The starting design is a nanobody set against an EthD domain-containing protein from a Xylariales fungus, with all three CDR loops touching a surface of helices, strands and connecting loops. Every structure and every verdict on binding here comes from computation, not experiment. Residues are numbered sequentially along each chain, not by an antibody scheme.

Target: MAYIISVVYPAGAKFNKDYYLTTHMPLVQKLWAPVGLKGWRVAEYTNPGAPYAFQAWLEWESDKHADEGVKSAAGATIFADVPNFSDQAAAVLSGQQIGSASW

Starting design: QVQLQESGGGLVQAGGSLRLSCAASGSTFGIISFGWYRQAPGKEREQVAGISFTGRTDYADSVKGRFTISRDNDTVYLQMNSLKPEDTAVYYCAAEQYPIGRPGEPLRYWGQGTQVTVSS

Modelled complex:
């Protein structure tokens, strides 16, 4: 079971999807995978009236790994990259994964 | 940058309780932790409690079991139980926050402080 950090970007933000997927998320993976990031997913929300347009889920080995990653020099680099794809800050959700399935 | 405002201090008898609040406002993006610190006259400011990005807590030995830090969105609390005269101090809320838009180490930002006085 993973510890999840999820970020949501508001609808109406100027958001560079190509940069996010081709530069930012690969940077996140490169810098945080060695210290406990186990996977990521991104969604774009297109339903009318959605309050958020983009969401990423970051799956961490544990809350401790996530805390250490966020505090590290990698965290500094990753947080500084956000203005390169979004003119608005994300809201952050975090918690323990409590279930999953695939088929 | 974040702005922090404490409230809830006051005068209380030994054995009593107080709950401190810290409201975070302004730019809160990039905050990676909050903490409560205290400073008695003539002493160095010391951390009494901390709460991490994911909500993990830590405490100074002198307050462990008596004080509880918690967070609800942009408000941080310190529940102080079984207060002793030795707990008399100005209590400060602090946040560590990354600079926006450039790489750099997090900076620590402070509130103005709230006085807690515990009478015997």
């Amino acid at each position: 079971m993973a510890y999840i950090i999820s970020v949501v970007y508001p609808a109406g933000a100027k958001f560079n999807k190509d940069y996010y997927l081709t530069t930012h998320m690969p940077l996140v993976q490169k810098l945080w995978a060695p210290v406990g990031l186990k996977g990521w997913r991104v969604a774009e929300y297109t339903n009318p009236g959605a309050p958020y347009a983009f969401q990423a889920w970051l799956e961490w080995e544990s809350d401790k790994h996530a805390d250490e990653g966020v505090k590290s020099a990698a965290g500094a680099t990753i947080f500084a990259d956000v203005p390169n794809f979004s003119d608005q800050a994300a809201a952050v959700l975090s918690g323990q994964q409590i279930g999953s399935a695939s088929w | 940058q974040v702005q922090l405002q404490e409230s809830g201090g006051g005068l209380v008898q030994a054995g009593g309780s107080l709950r401190l609040s810290c409201a975070a406002s302004g730019s809160t993006f990039g905050i990676i932790s909050f903490g409560w610190y205290r400073q008695a006259p003539g002493k160095e400011r010391e951390q009494v409690a901390g709460i991490s990005f994911t909500g993990r807590t830590d405490y100074a030995d002198s307050v462990k079991g008596r004080f509880t830090i918690s967070r609800d969105n942009d408000t941080v609390y310190l529940q102080m139980n079984s207060l002793k005269p030795e707990d008399t101090a100005v209590y400060y809320c602090a946040a560590e926050q990354y600079p926006i838009g450039r790489p750099g180490e997090p900076l620590r930002y402070w509130g103005q402080g709230t006085q807690v006085t515990v009478s015997s």

In CDR1, Phe29 lies against target Phe79, Val82 and Ala89, and Ile32 against target Val70 and Lys71. In CDR2, Ser52, Thr54 and the Phe53 backbone hydrogen-bond to target Asp67, while the Phe53 ring reaches the strands. CDR3 meets the helices through Tyr98 and Pro103. Each mutant is made from, and compared with, the best design so far, called the working design. All changes are in the binder.

What does Y98L do? Tyr98 hydrogen-bonds to the backbone of target Val70, Lys71, Ser72 and Ala76, and rests against Gly75, Ala76 and Phe79. The change is predicted to be strongly deleterious. The mutant cannot be placed reliably on the target, probably because leucine offers hydrophobic surface but nothing to bond with those backbone groups.

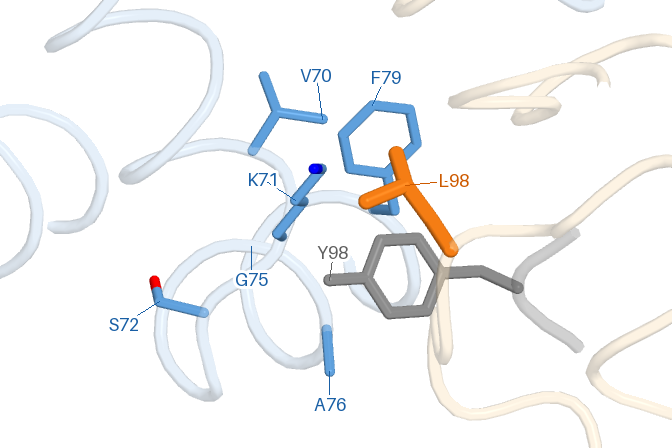
Y98L overlaid on the earlier pose near target Val70, Lys71, Ser72 and Phe79, with the old side chain gray, the new one orange and target residues blue. The close-ups each come from a single predicted structure, whose polar contacts are dashed; only those that persist from model to model count as bonds in the text.

How does S52A/T54W/R56G fare? Ser52 and Thr54 hydrogen-bond to target Asp67, Thr54 also contacts Tyr3 and Asp63, and Arg56 lies along Asp63 and Lys64. Predicted binding is greatly reduced, and no dependable pose emerges. Removing hydroxyls and a positive charge from an acidic patch is a plausible cause, though the changes cannot be judged separately.

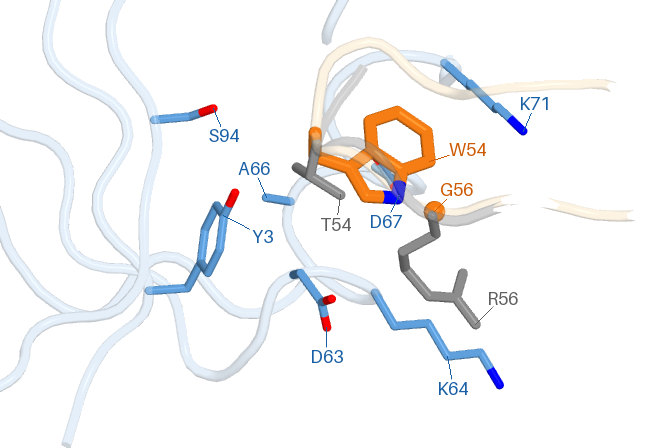
T54W and R56G overlaid on the earlier pose near target Tyr3, Asp63, Lys64 and Asp67.

What about G30L/T54F/G101V? Thr54 sits among target Tyr3, Asp63 and Asp67, while Gly30 grazes Phe79 and Gly101 grazes Pro83. The calculation heavily disfavors this mutant and leaves its position uncertain. Phenylalanine cannot replace the threonine hydroxyl, and side chains at the former glycines may crowd the interface or strain the loops.

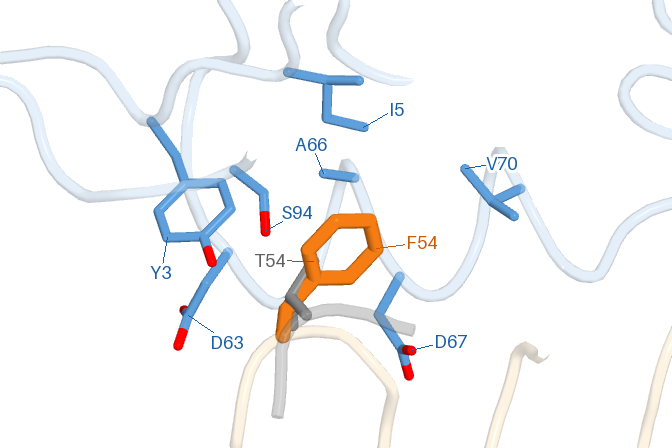
T54F beside target Tyr3, Ile5, Asp63 and Asp67.

Where does S52G/G101F/G104S lead? Ser52 bonds to target Asp67, and Gly101 and Gly104 only brush Pro83 and Ala76, respectively. The set is predicted to weaken binding sharply, with no well-defined complex. The missing hydroxyl, a less flexible CDR3, or both could be responsible.

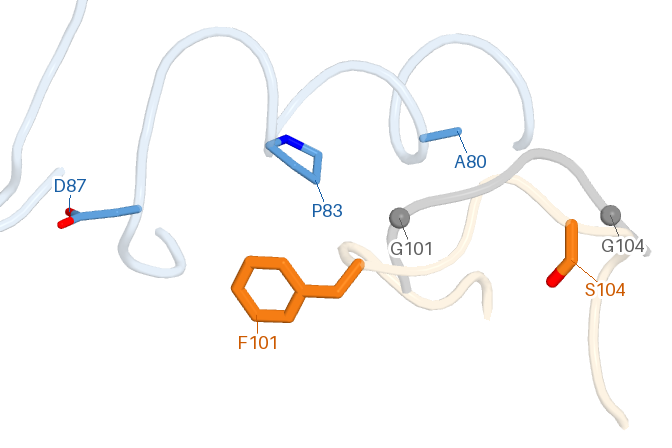
G101F and G104S with target Ala80, Pro83 and Asp87.

What follows from G30V/R56D/Y98T? Gly30 skims target Phe79, Arg56 contacts Asp63 and Lys64, and Tyr98 bonds to the backbone around Lys71. Predicted binding falls steeply, and the placement is unreliable. Threonine is probably too short to reach the tyrosine's partners, and the new aspartate may be repelled by target Asp63 and Asp67.

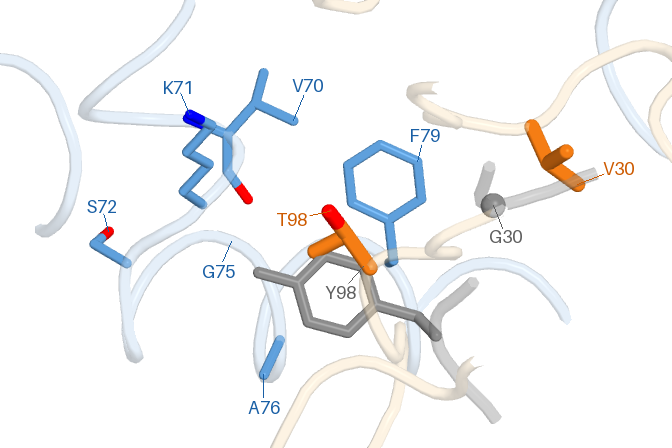
Y98T and G30V overlaid on the earlier pose near target Val70, Lys71, Ala76 and Phe79.

How does the interface respond to F29V/I32D/S52K? Phe29 covers target Phe79, Val82 and Ala89, Ile32 covers Val70 and Lys71, and Ser52 bonds to Asp67. The combination is predicted to be highly deleterious. The binder adopts a different pose, in which Val29 and Asp32 have no lasting contact and Lys52 merely leans on target Asp67. CDR1 has probably lost the hydrophobic surface that held it in place.

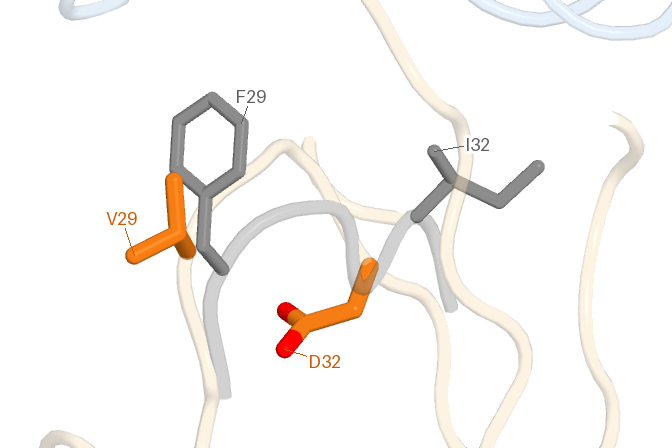
F29V and I32D, with the old binder overlaid on the new pose and no target residue near enough to draw.

What is the effect of F53Y? The Phe53 ring touches target Ile5, Val70 and Val92, and its backbone bonds to Asp67. The change is predicted to be neutral, and the working design stays. Tyr53 keeps these contacts and adds target Phe79. Thr54 gains Ile5 and a bond to Ser94, but Phe29 trades Phe79 for Gln88, and Tyr98 loses its bond to Ala76. The gains and losses seem to cancel.

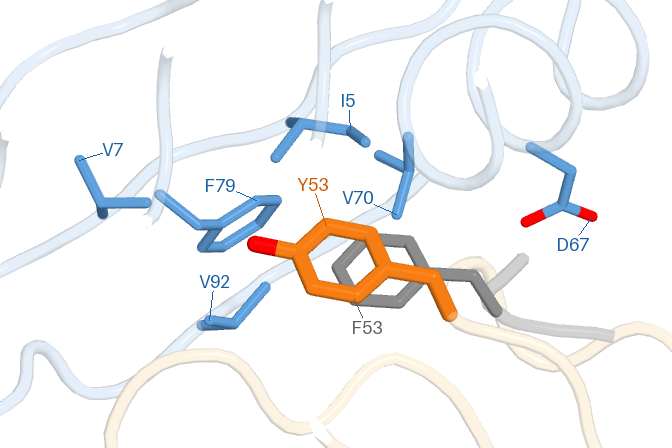
F53Y among target Ile5, Val70, Phe79 and Val92.

What happens with F29Y/I32V/Y98D? Phe29 and Ile32 make the CDR1 hydrophobic contacts, and Tyr98 bonds to the target backbone around Lys71. This mutant is strongly disfavored by the calculation. Val32 retains target Val70 and Lys71, but Tyr29 leaves Phe79 and Val82 for a patch of Ala89, Ala90 and Val92. Asp98 touches Ala76 and Phe79 without hydrogen bonds, as expected of a carboxylate that cannot donate to backbone carbonyls. Thr54 also loses its bond to target Tyr3, and Pro103 leaves Ala80, so the cost may be shared.

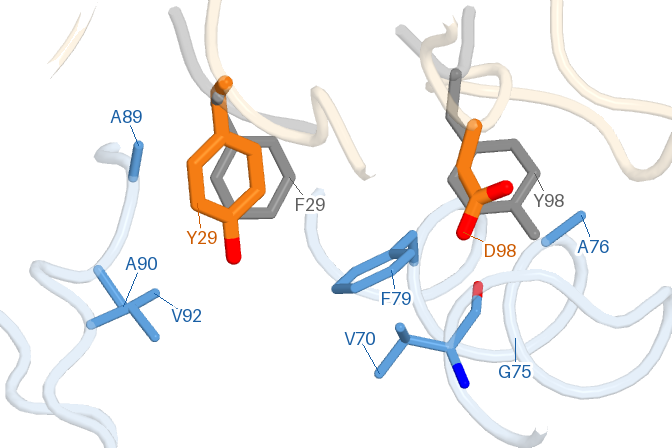
Y98D and F29Y with target Ala76, Phe79, Ala89 and Val92.

And Y98Q? Again the residue replaced is the tyrosine that bonds to the target backbone and rests on Gly75, Ala76 and Phe79. The change is predicted to be beneficial, and this mutant becomes the working design. Gln98 keeps the bonds to target Val70, Lys71 and Ser72 and still touches Ala76 and Phe79. Phe29 gains target Ala90 and Val92, and Ile100 gains Phe79. The slimmer amide probably satisfies the backbone while letting neighboring residues settle closer.

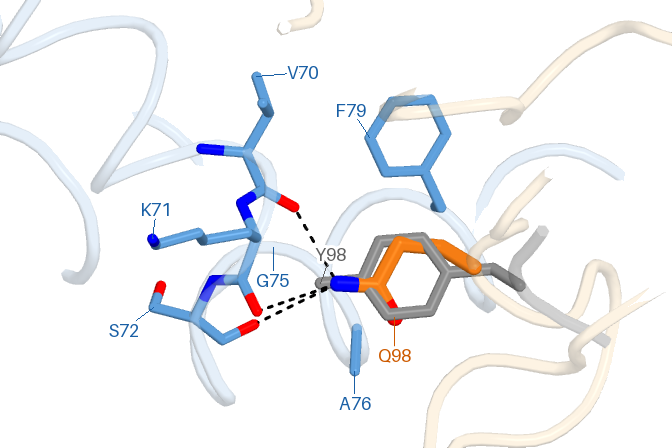
Y98Q beside target Val70, Lys71, Ser72, Ala76 and Phe79.

What does Q98L/R102L/P103V bring? Gln98 bonds to the backbone of target Val70, Lys71 and Ser72, Pro103 rests on Ala80, and Arg102 grazes that same alanine. Predicted binding is much reduced, with no trustworthy pose. This agrees with Y98L, although losing the proline may also reshape CDR3.

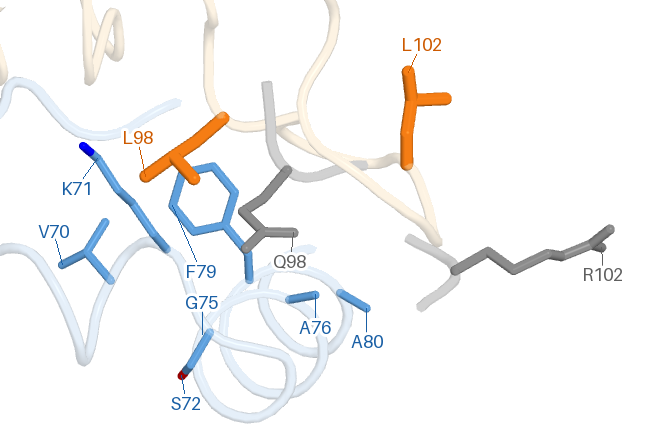
Q98L and R102L with target Val70, Lys71, Ser72 and Ala80.

How does S52D/F53L/R102Y compare? Ser52 bonds to target Asp67, Phe53 contacts Ile5, Val70 and Val92, and Arg102 brushes Ala80. The set is predicted to weaken binding greatly, and the binder finds no definite position. Repulsion between the new Asp52 and target Asp67 is a likely contributor, but no change is isolated.

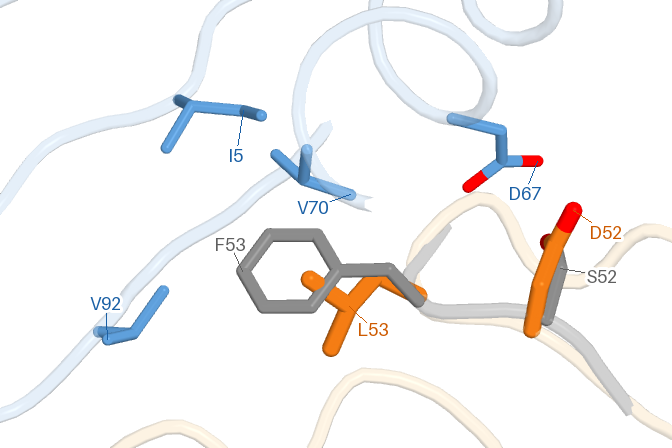
F53L and S52D overlaid on the earlier pose near target Ile5, Asp67, Val70 and Val92.

What does R102K do alone? Arg102 has only a glancing contact with target Ala80. Predicted binding is essentially unchanged, so the working design stands. Lys102 makes the same faint contact, as suits a charge-preserving swap at the rim.

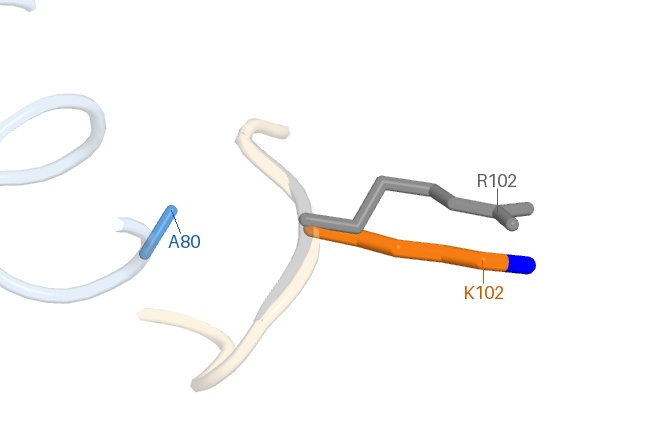
R102K beside target Ala80.

What comes of F53Y/R56K/Q98T? Phe53 touches target Ile5, Val70 and Val92, Arg56 lies along Asp63 and Lys64, and Gln98 bonds to the backbone around Lys71. The mutant is predicted to be severely deleterious, and its pose is doubtful. F53Y alone was neutral earlier, so suspicion falls on the short threonine, though Lys56 may contribute.

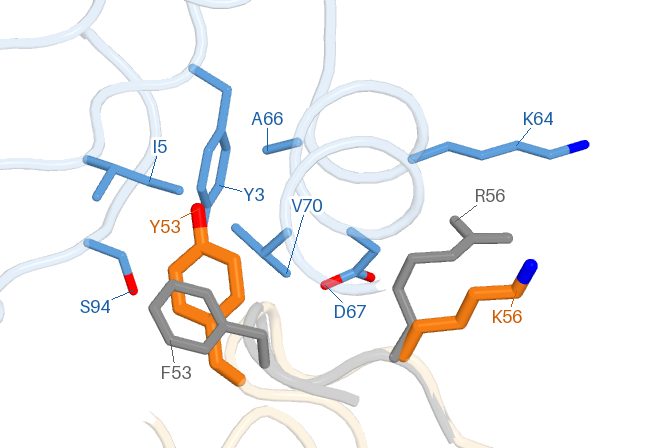
F53Y and R56K overlaid on the earlier pose near target Ile5, Lys64, Asp67 and Val70.

How does Q98R turn out? Gln98 bonds to the backbone of target Val70, Lys71 and Ser72 and touches Ala76 and Phe79. The calculation strongly disfavors the change. Arg98 still bonds to Val70 and Lys71 and adds contact with Gly75, but misses Ser72. The Phe29 and Ile100 contacts that arrived with glutamine disappear. Donating hydrogen bonds is apparently not enough, and the longer, charged side chain may hold the binder slightly away.

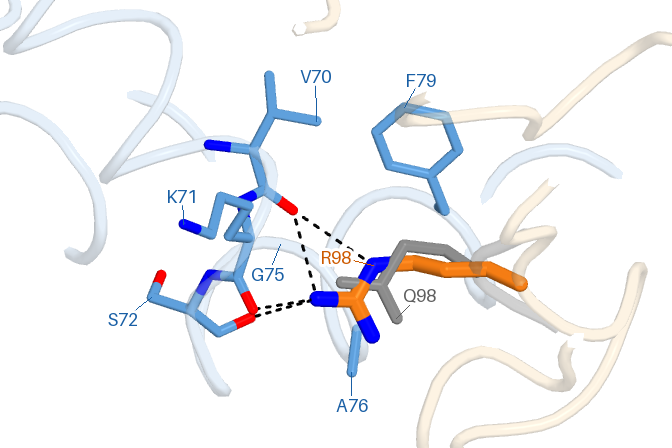
Q98R beside target Val70, Lys71, Ser72, Gly75 and Phe79.

What about G101V by itself? In the working design, Gly101 makes a backbone-to-backbone hydrogen bond with target Ala80. The change is predicted to weaken binding by a wide margin. Val101 has no stable contact, and Pro103 also loses target Ala80. Glycine probably allows a close approach or loop shape that a larger residue prevents.

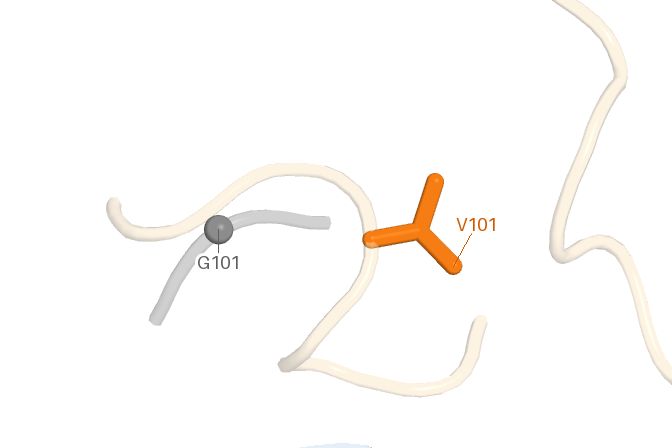
G101V, with the old binder overlaid on the new pose and no target residue near enough to draw.

What does I32D do on its own? Ile32 lies against target Val70 and Lys71. Predicted binding is greatly reduced. The pose shifts, Asp32 makes no lasting contact, and Phe29 loses target Phe79, Val82 and Ala90. New contacts of Phe53 with target Ser94, Gln98 with Val70 and Pro99 with Phe79 do not compensate. Despite the nearby lysine, this spot seems to call for a nonpolar side chain.

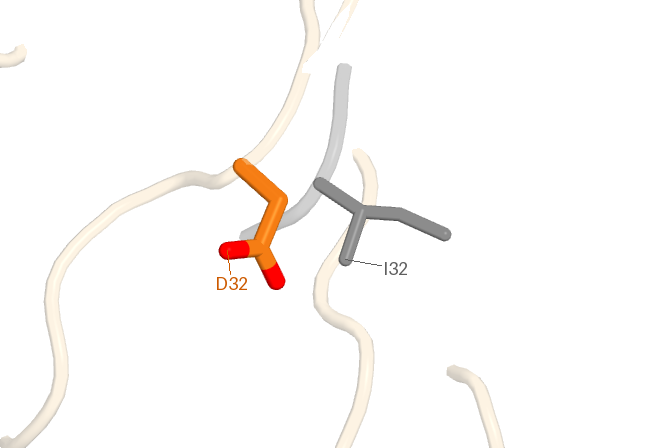
I32D, with the old binder overlaid on the new pose and no target residue near enough to draw.

What is the result of F34M/F53L/P99E? Phe34 has no regular target contact, Phe53 touches Ile5, Val70 and Val92 and bonds to Asp67, and Pro99 skims Ala76, Phe79 and Ala80. The combination is favored by the calculation and becomes the working design. Leu53 keeps Val70 and the backbone bond but gives up the strand contacts, while Ser52 adds packing against target Asp67. Met34 stays off the target, and Glu99 only brushes Phe79 and Ala80. These contacts do not explain the gain, and no single change can take the credit.

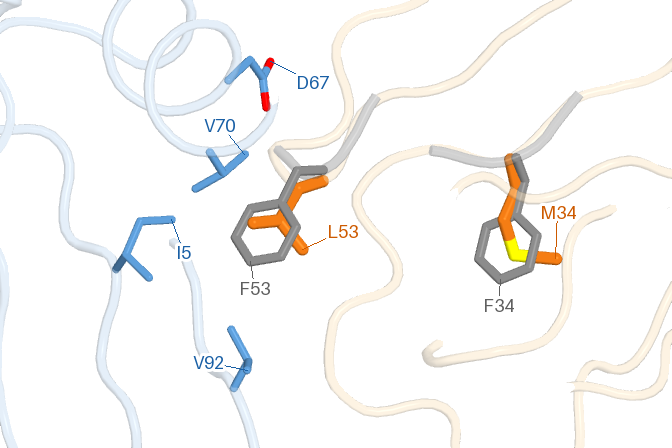
F53L and F34M with target Ile5, Asp67, Val70 and Val92.

The best design overall carries F34M/F53L/Y98Q/P99E. Its predicted binding is far better than that of the start, and its interface is modelled with confidence.

Final design: QVQLQESGGGLVQAGGSLRLSCAASGSTFGIISMGWYRQAPGKEREQVAGISLTGRTDYADSVKGRFTISRDNDTVYLQMNSLKPEDTAVYYCAAEQQEIGRPGEPLRYWGQGTQVTVSS

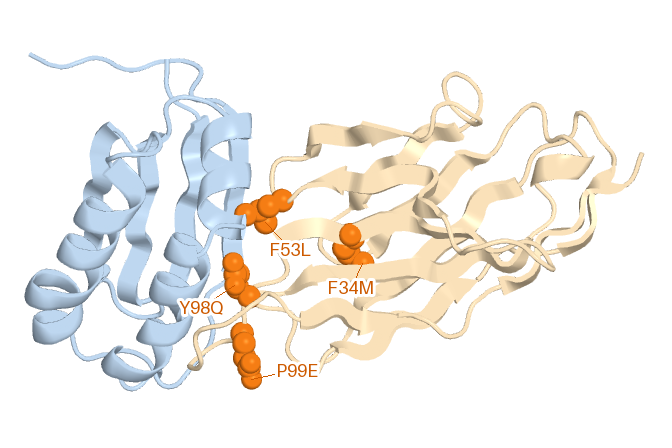
The whole final complex, with the target pale blue, the binder pale orange and the side chains that differ from the start as orange spheres.

Against this target, the predictions favor glutamine at binder position 98, where a neutral donor of moderate length meets the backbone of target Val70, Lys71 and Ser72. Tyrosine does less well there, and leucine and arginine much worse. They favor hydrophobic cover from Phe29 and Ile100 over target Phe79 and Val82, and from Ile32 over Val70 and Lys71, with Gly101 and Pro103 close against Ala80.

Target Asp67 is served by the small hydroxyl side chains of Ser52 and Thr54, the backbone of residue 53 and, in the final model, a salt bridge from Arg56, although positions 52, 54 and 56 were only changed in combinations. Position 53 accepts an aromatic ring or, in the final context, leucine, and position 102 takes arginine or lysine. The predictions argue against aspartate at 32 and bulk at 101 and, more tentatively, against short side chains at 98, large rings at 54 and acidic residues facing target Asp67.